The target is an IPExxxVDY family protein from a Flavobacteriaceae bacterium, possibly just one domain of it. Its site comprised a helix, the loop that follows and a neighbouring strand, faced by a two-helix minibinder of 64 residues.

Target sequence: MGQKIYHLEVEEYPVEEYWMAVHSPVEAHQIAFYINQHSSILLKRSQKDLENIRKQGPFQLFEWEDLYTDTKCLLLSNKTIEEKSSPLSKNGTLFELPERNEVSLFTEFKQTDFFIKSTENTLLTTLQNKLRKWPLISMCYRISLEKISSQSNQILE

Starting binder: QMSLAEERRELWRRYDEAFDEWAELRRANSSGGGEYSDEELLERYNKIVEAMKELAALARRRRQ

Predicted starting complex, target first:
């Protein structure tokens, strides 16, 4: 919330949903640890693992919330390995070979490793600046709500 | 013998305890009262990582 808006279209609810993509070969807990060491928030692993819209998963979720300011931050893993057995034959012999496929939480963003969501724009900007200083982050950048909102509503419900 | 649900609950309890302990030590260092070494903080963090690894292994066993 930087500047006051002078026009009085206050019937619209403010957008409290800001997103960024993170590309990195590290594990989700390593990103959470780096954030926890270099910022004022403490991301904690949630018991609620996520599924994508195709019911594939699990995808890891880390959460932080400050009830005093009503500020929230999520770290989402966008990739996981789904292992599944394939039936092989009707010849009276069944061979089950493990099939390992990488799946994405947000199916339209297959190249992204993680997402970070916050209800506070300035917090997300601070985290982006901290992550850019870490050499193990290949890239991080903001994503418009328009591009992600259709799937995010179904996944985070 | 523990069920998978009981084992999952116990692993999450261990994670919660390890996280809260680490967070308390980190908070204490920030306040400047009782300084804890980087090794002590790392030891506590490693407990968190071990609990997360066990939760991941349990999830793989459930997919049979």
């Amino acid at each position: 919330m930087g500047q006051k808006i002078y026009h009085l279209e206050v019937e619209e609810y403010p957008v409290e949903e800001y997103w960024m993509a993170v590309h990195s070969p590290v594990e989700a807990h390593q990103i959470a640890f780096y954030i926890n060491q270099h910022s004022s928030i403490l991301l904690k692993r949630s018991q609620k693992d996520l599924e994508n819209i195709r019911k594939q998963g699990p995808f890891q979720l880390f959460e932080w919330e400050d009830l005093y300011t009503d500020t929230k931050c999520l770290l989402l893993s966008n990739k996981t390995i789904e292992e599944k057995s394939s039936p092989l034959s009707k010849n009276g012999t069944l061979f089950e070979l493990p099939e390992r496929n990488e799946v994405s939480l947000f199916t339209e963003f297959k190249q992204t490793d993680f997402f970070i969501k916050s209800t506070e724009n300035t917090l997300l900007t601070t985290l982006q600046n901290k992550l850019r200083k870490w050499p193990l982050i290949s890239m991080c950048y903001r994503i418009s709500l328009e591009k992600i909102s259709s799937q995010s509503n179904q996944i985070l419900e | 013998q523990m069920s998978l649900a009981e084992e999952r609950r116990e692993l999450w309890r261990r994670y919660d305890e390890a996280f809260d302990e680490w967070a308390e030590l980190r908070r204490a260092n920030s306040s400047g009262g009782g300084e804890y070494s980087d090794e002590e903080l790392l030891e506590r963090y490693n407990k968190i990582v071990e609990a997360m690894k066990e939760l991941a292994a349990l999830a793989r066993r459930r997919r049979q």

Nothing here was measured in the lab: every structure and every change in binding was a computed prediction.

The binder's first helix ran along the target's loop, from L42 to Q47, and reached target F33 and N36. Its second helix met target H29, F33, R45 and F62. Each variant was compared with the parent, the best design up to that point. All mutations were in the binder.

The first variant changed S to R at position 30, in the first helix, where serine had no stable contact with the target. The mutation was predicted to improve binding, and this variant became the parent. Arginine hydrogen-bonded to the backbone of target N36, Q37 and S39, while binder R26 gained a bond to the backbone of target I41. A long side chain with several donors probably suited the carbonyls exposed where the target's helix ends.

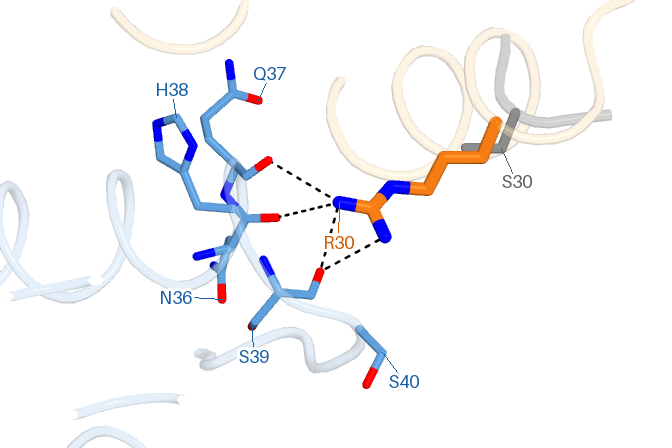
S to R at position 30 near target N36, Q37 and S39, with the old side chain gray, the new one orange and target residues blue. These views use one predicted model apiece and draw its polar contacts as dashes; the text goes by what most predictions agree on, which may be fewer bonds.

Next came A to G at position 23, which only grazed target L42, and Y to H at position 45, whose ring lay on target F33 and hydrogen-bonded to target H29. Predicted binding was greatly impaired. Histidine kept the F33 contact but lost the bonds to H29, perhaps for lack of reach. Glycine may also have destabilized the first helix.

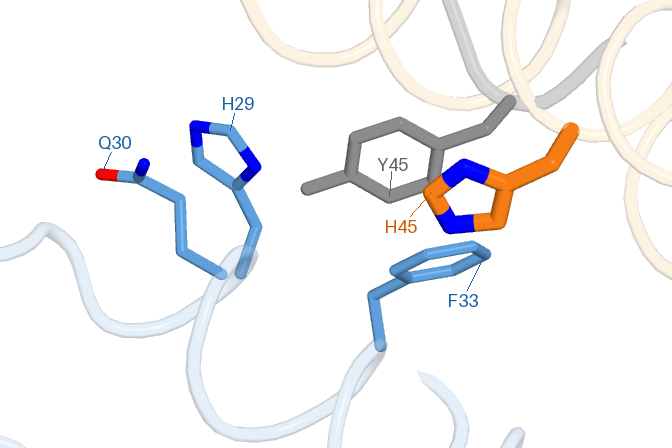
Y to H at position 45, with target H29, Q30 and F33.

D to Q at position 16 was paired with F to D at position 19. The aspartate had formed a salt bridge with target K44, and the phenylalanine had rested against target L42, L43 and K44. The pair was predicted to impair binding severely, and no reliable complex emerged. Removing a charge pair while putting a carboxylate on a nonpolar patch could explain this.

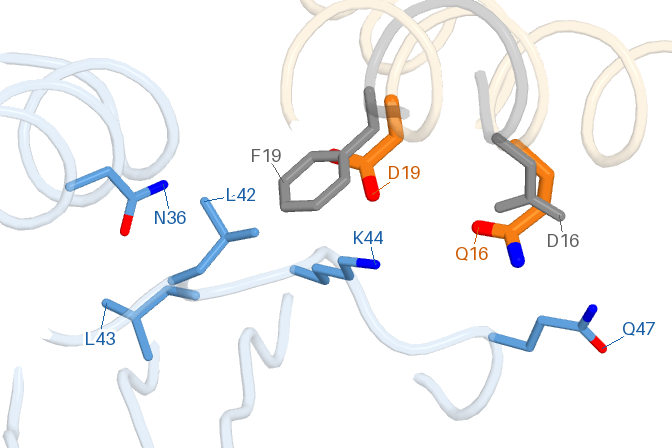
F to D at position 19 and D to Q at position 16, with target L42, L43 and K44.

Another variant combined D to E at position 20, also a salt-bridge partner of target K44, with R to L at position 30, the arginine bonded to the target's backbone. This was predicted to impair binding. Glutamate only brushed K44, and leucine, which has no side-chain donor, made no lasting contact. Binder R26 shifted from target I41 toward Q37. Either mutation could have been responsible.

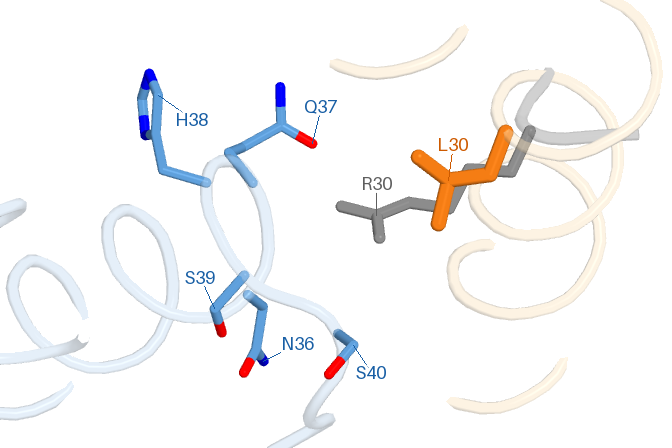
R to L at position 30, with target N36 through S40.

W to L at position 12 replaced a ring that covered target R45, S46 and Q47, while R to K at position 63 altered a second-helix residue with no persistent contact. Together they were predicted to impair binding sharply. Leucine retained only Q47. Lysine reached target G57, P58 and I81, and binder R8 and D16 found new polar partners, but these gains apparently could not replace the broad indole.

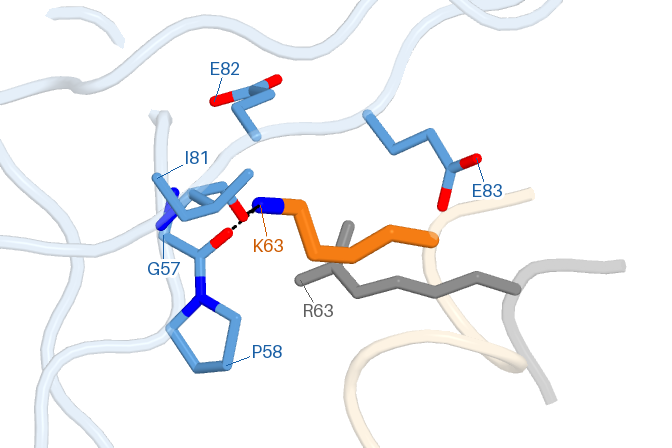
R to K at position 63, with target G57, P58 and I81.

R to K at position 63 appeared again, now with Y to L at position 15. That tyrosine had lain along target K44 and R45 and hydrogen-bonded to the R45 backbone. The prediction was for heavily impaired binding, with no dependable placement of the binder. A flat ring may suit those long side chains better than leucine does, though the lysine's share remained unknown.

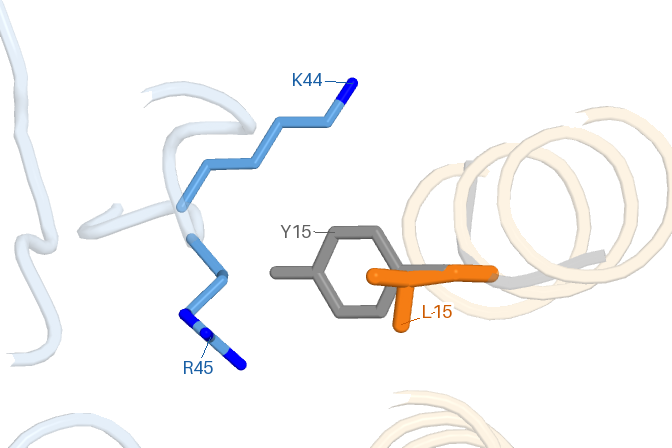
Y to L at position 15, laid onto the parent's pose beside target K44 and R45.

R to Q at position 8, whose arginine bonded to the backbone of target Q47, came with F to W at position 19, on the patch formed by target L42, L43 and K44. Binding was predicted to be much impaired. Glutamine lost hold of the target, whereas tryptophan kept all three contacts and added a bond to the L43 backbone. The lost arginine bond or an awkward fit of the larger ring might account for it, but the contacts did not settle the matter.

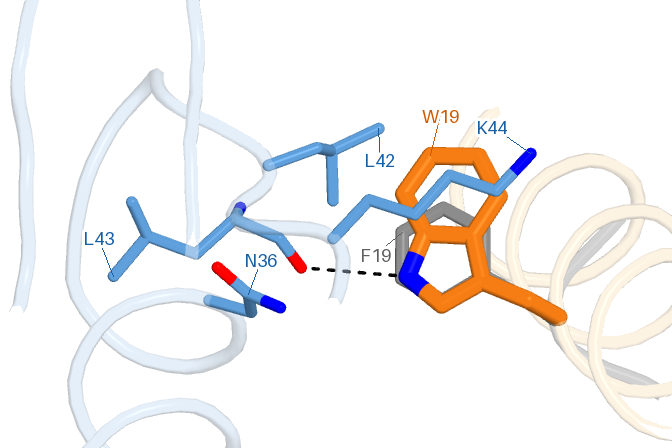
F to W at position 19, with target N36, L42, L43 and K44.

The next variant carried W to Y at position 22 and R to M at position 26. Tryptophan had packed against target F33, N36 and L42, while arginine had touched L42 and bonded to the backbone of target N36, S39 and I41. The pair was predicted to improve binding greatly, and both were carried forward. Tyrosine kept F33 and L42 and hydrogen-bonded to N36, and methionine settled against N36, Q37 and L42. Binder R30 gave up its bond to target Q37 but gained the backbone of S40 and I41. The two mutations may have divided the work better, leaving one arginine to serve the backbone while methionine supplied packing.

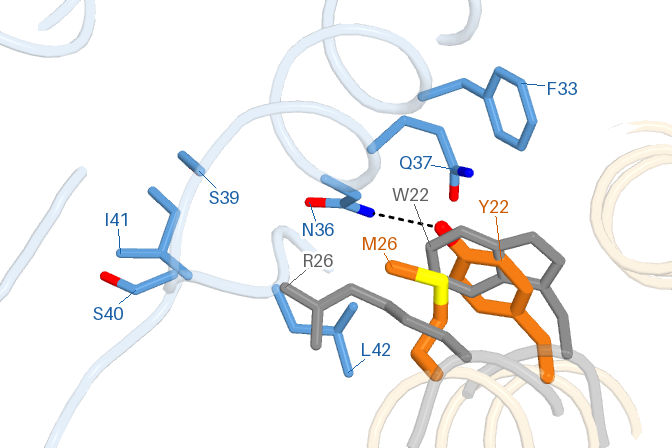
R to M at position 26 and W to Y at position 22, with target F33, N36, Q37 and L42.

Y to H at position 15, the ring along target K44 and R45, was tried with M to L at position 52, which touched target H29, R45 and F62. Predicted binding improved, making this the new parent. Histidine still lay on K44 and R45 but lacked the backbone bond, and leucine touched only R45. The contacts, having thinned, did not explain the gain.

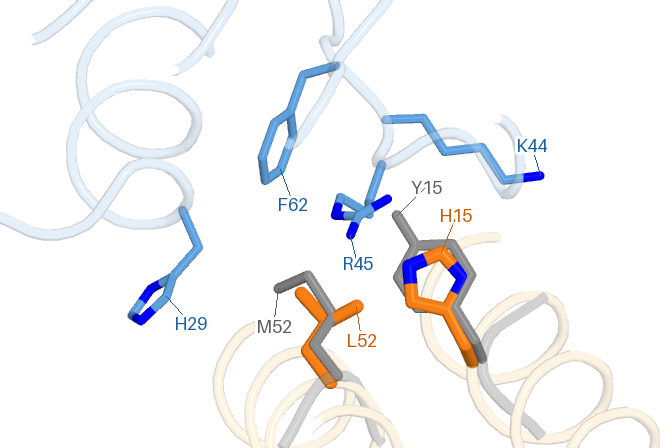
M to L at position 52 and Y to H at position 15, with target H29, K44, R45 and F62.

W to N at position 12, the ring over target R45, S46 and Q47, was then combined with L to Y at position 52, beside target R45. The variant was predicted to impair binding. Tyrosine extended to target H29 and F62, but asparagine held only Q47, as leucine had earlier. Lost coverage of the loop was again a plausible cause.

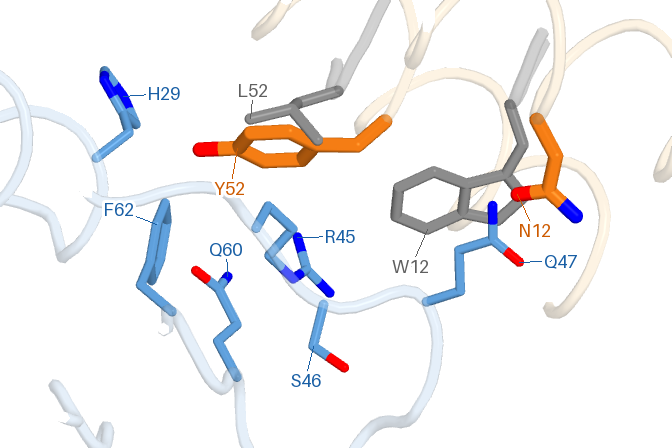
L to Y at position 52 and W to N at position 12, with target H29, R45, S46, Q47 and F62.

F to L at position 19 was made alone, replacing a ring that in this parent touched target L43 and K44. This single mutation was predicted to impair binding severely. Leucine kept only K44, and that lysine lost both its packing with binder H15 and its salt bridge with binder D16. Phenylalanine thus seemed to organize the contacts around it, which a smaller hydrophobic residue could not do.

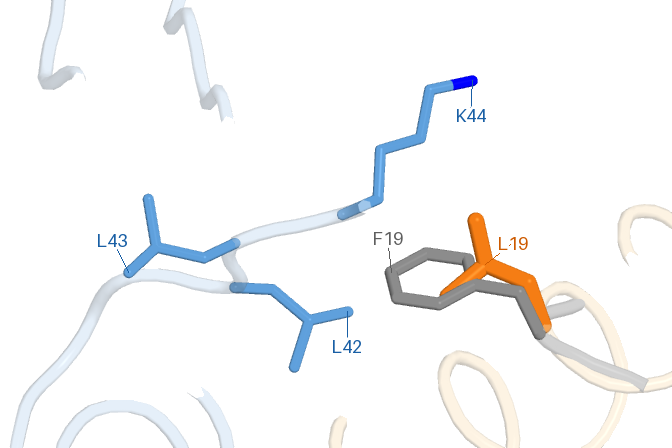
F to L at position 19, with target L42, L43 and K44.

The same F to L at position 19 was joined by Y to R at position 22, where tyrosine lay on target F33 and L42 and bonded to N36. Predicted binding was again badly impaired, and the complex could not be modelled with confidence. Since the leucine was costly by itself, little could be concluded about the arginine.

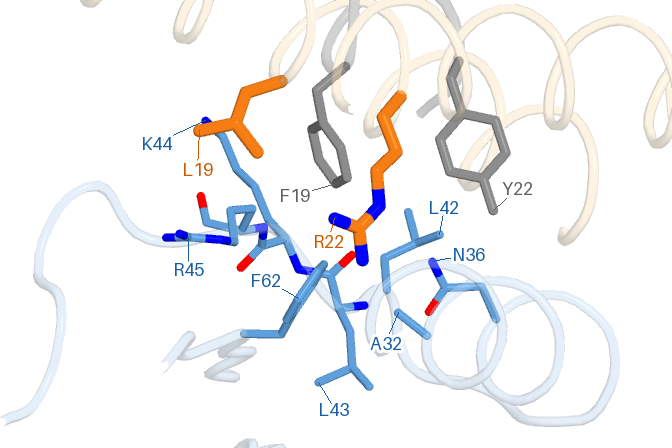
Y to R at position 22 and F to L at position 19, laid onto the parent's pose near target N36, L42, L43 and K44.

H to M at position 15, against target K44 and R45, accompanied L to Y at position 52, against R45. These mutations were predicted to impair binding. Methionine lost K44, while tyrosine again added target H29 and F62. This fitted a preference for a ring at position 15, although tyrosine's bulk could equally have been at fault.

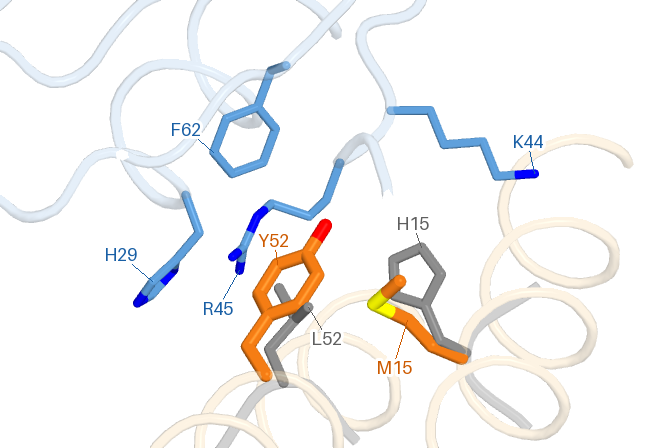
L to Y at position 52 and H to M at position 15, with target H29, K44, R45 and F62.

D to E at position 16 lengthened the salt-bridge partner of target K44, and F to G at position 19 removed the ring on target L43 and K44. A large impairment of binding was predicted, with no trustworthy pose. Glycine probably left a gap and loosened the helix, masking any effect of the glutamate.

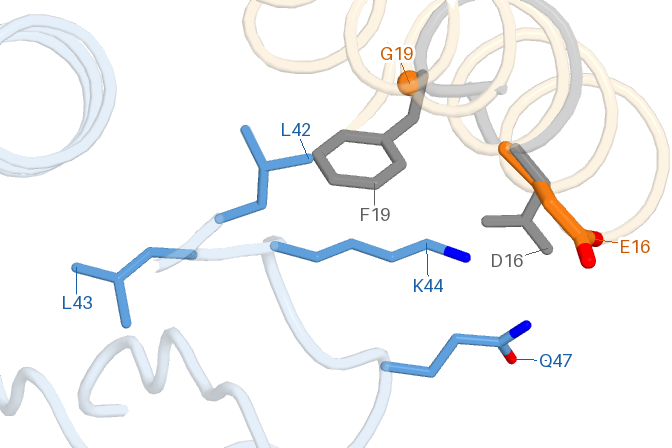
F to G at position 19 and D to E at position 16, laid onto the parent's pose near target L43 and K44.

R to N at position 60 changed a second-helix residue that only skimmed target E83. Predicted binding was essentially unchanged, and the parent was kept. Asparagine made no regular contact, and binder D38 lost a hydrogen bond to target Q37, suggesting that both interactions were peripheral.

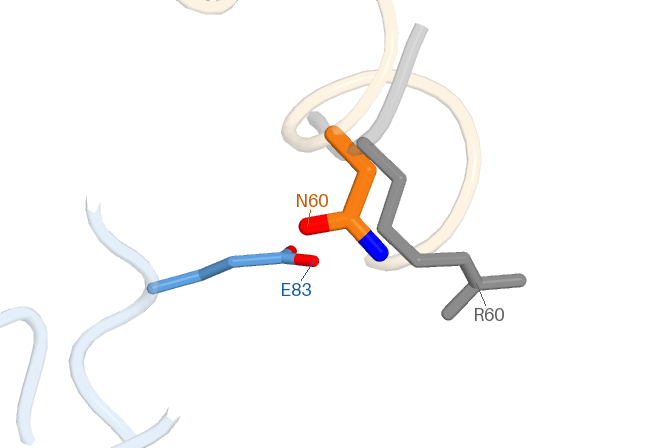
R to N at position 60, with target E83.

Y to D at position 22, the ring on target F33 and L42, was combined with L to Y at position 52, next to target R45. The combination was predicted to impair binding greatly and gave no convincing complex. Other variants with tyrosine at position 52 had kept a pose, so a short, charged side chain facing F33 and L42 was the likelier cause.

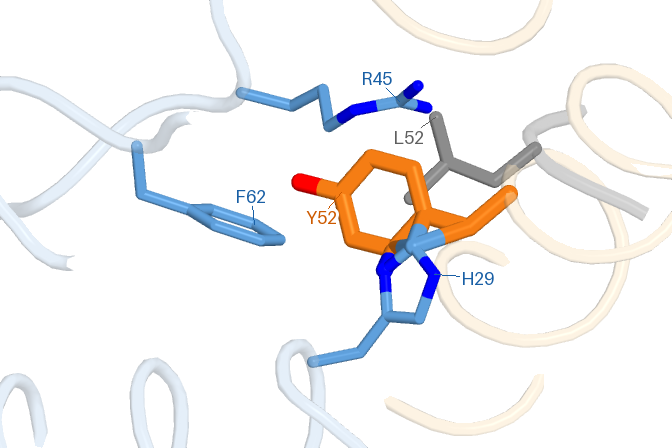
L to Y at position 52, with target H29, R45 and F62.

Y to H at position 22 was tested alone, replacing the tyrosine that touched target F33 and L42 and bonded to N36. It was predicted to impair binding. Histidine held only F33; elsewhere, binder Y45 gained a bond to target H29 and binder D38 lost its bond to target Q37. The smaller, more polar ring apparently could not span both nonpolar residues.

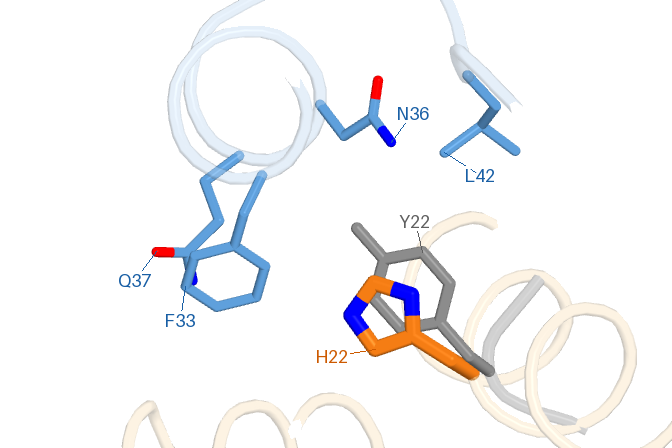
Y to H at position 22, with target F33, N36, Q37 and L42.

The best design overall carried S to R at position 30, W to Y at position 22, R to M at position 26, Y to H at position 15 and M to L at position 52. It was predicted to bind far better than the start, with a confidently modelled interface.

Final binder: QMSLAEERRELWRRHDEAFDEYAELMRANRSGGGEYSDEELLERYNKIVEALKELAALARRRRQ

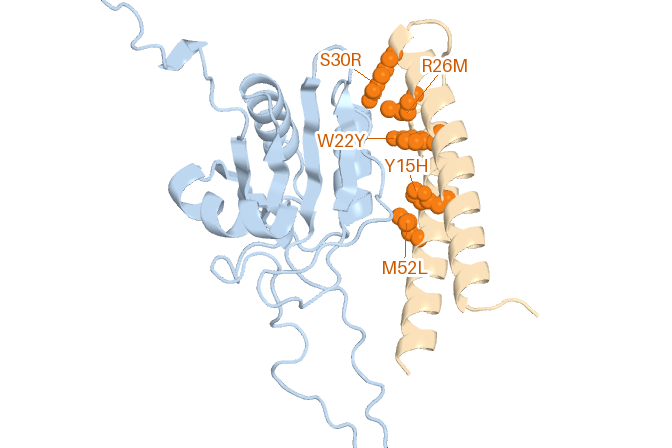
The final complex, with the target pale blue, the binder pale orange and side chains that differ from the start as orange spheres.

For this target, the predictions favored a row of aromatic rings along the binder's first helix. The clearest cases were F19 on target L43 and K44, and Y22 across target F33 and L42 with a bond to N36. They also favored binder R30 donating hydrogen bonds to the backbone where the target's helix becomes loop. Paired mutations gave less certain support to binder W12 over target R45 to Q47, H15 and D16 at target K44, M26 against target L42, Y45 at target H29 and F33, and a compact L52 beside target R45.

The predictions argued against shrinking those rings, putting charge at positions 19 or 22, or introducing glycine into the first helix. No variant that replaced F19 or put tyrosine at position 52 beat its parent, even when the new residue added contacts.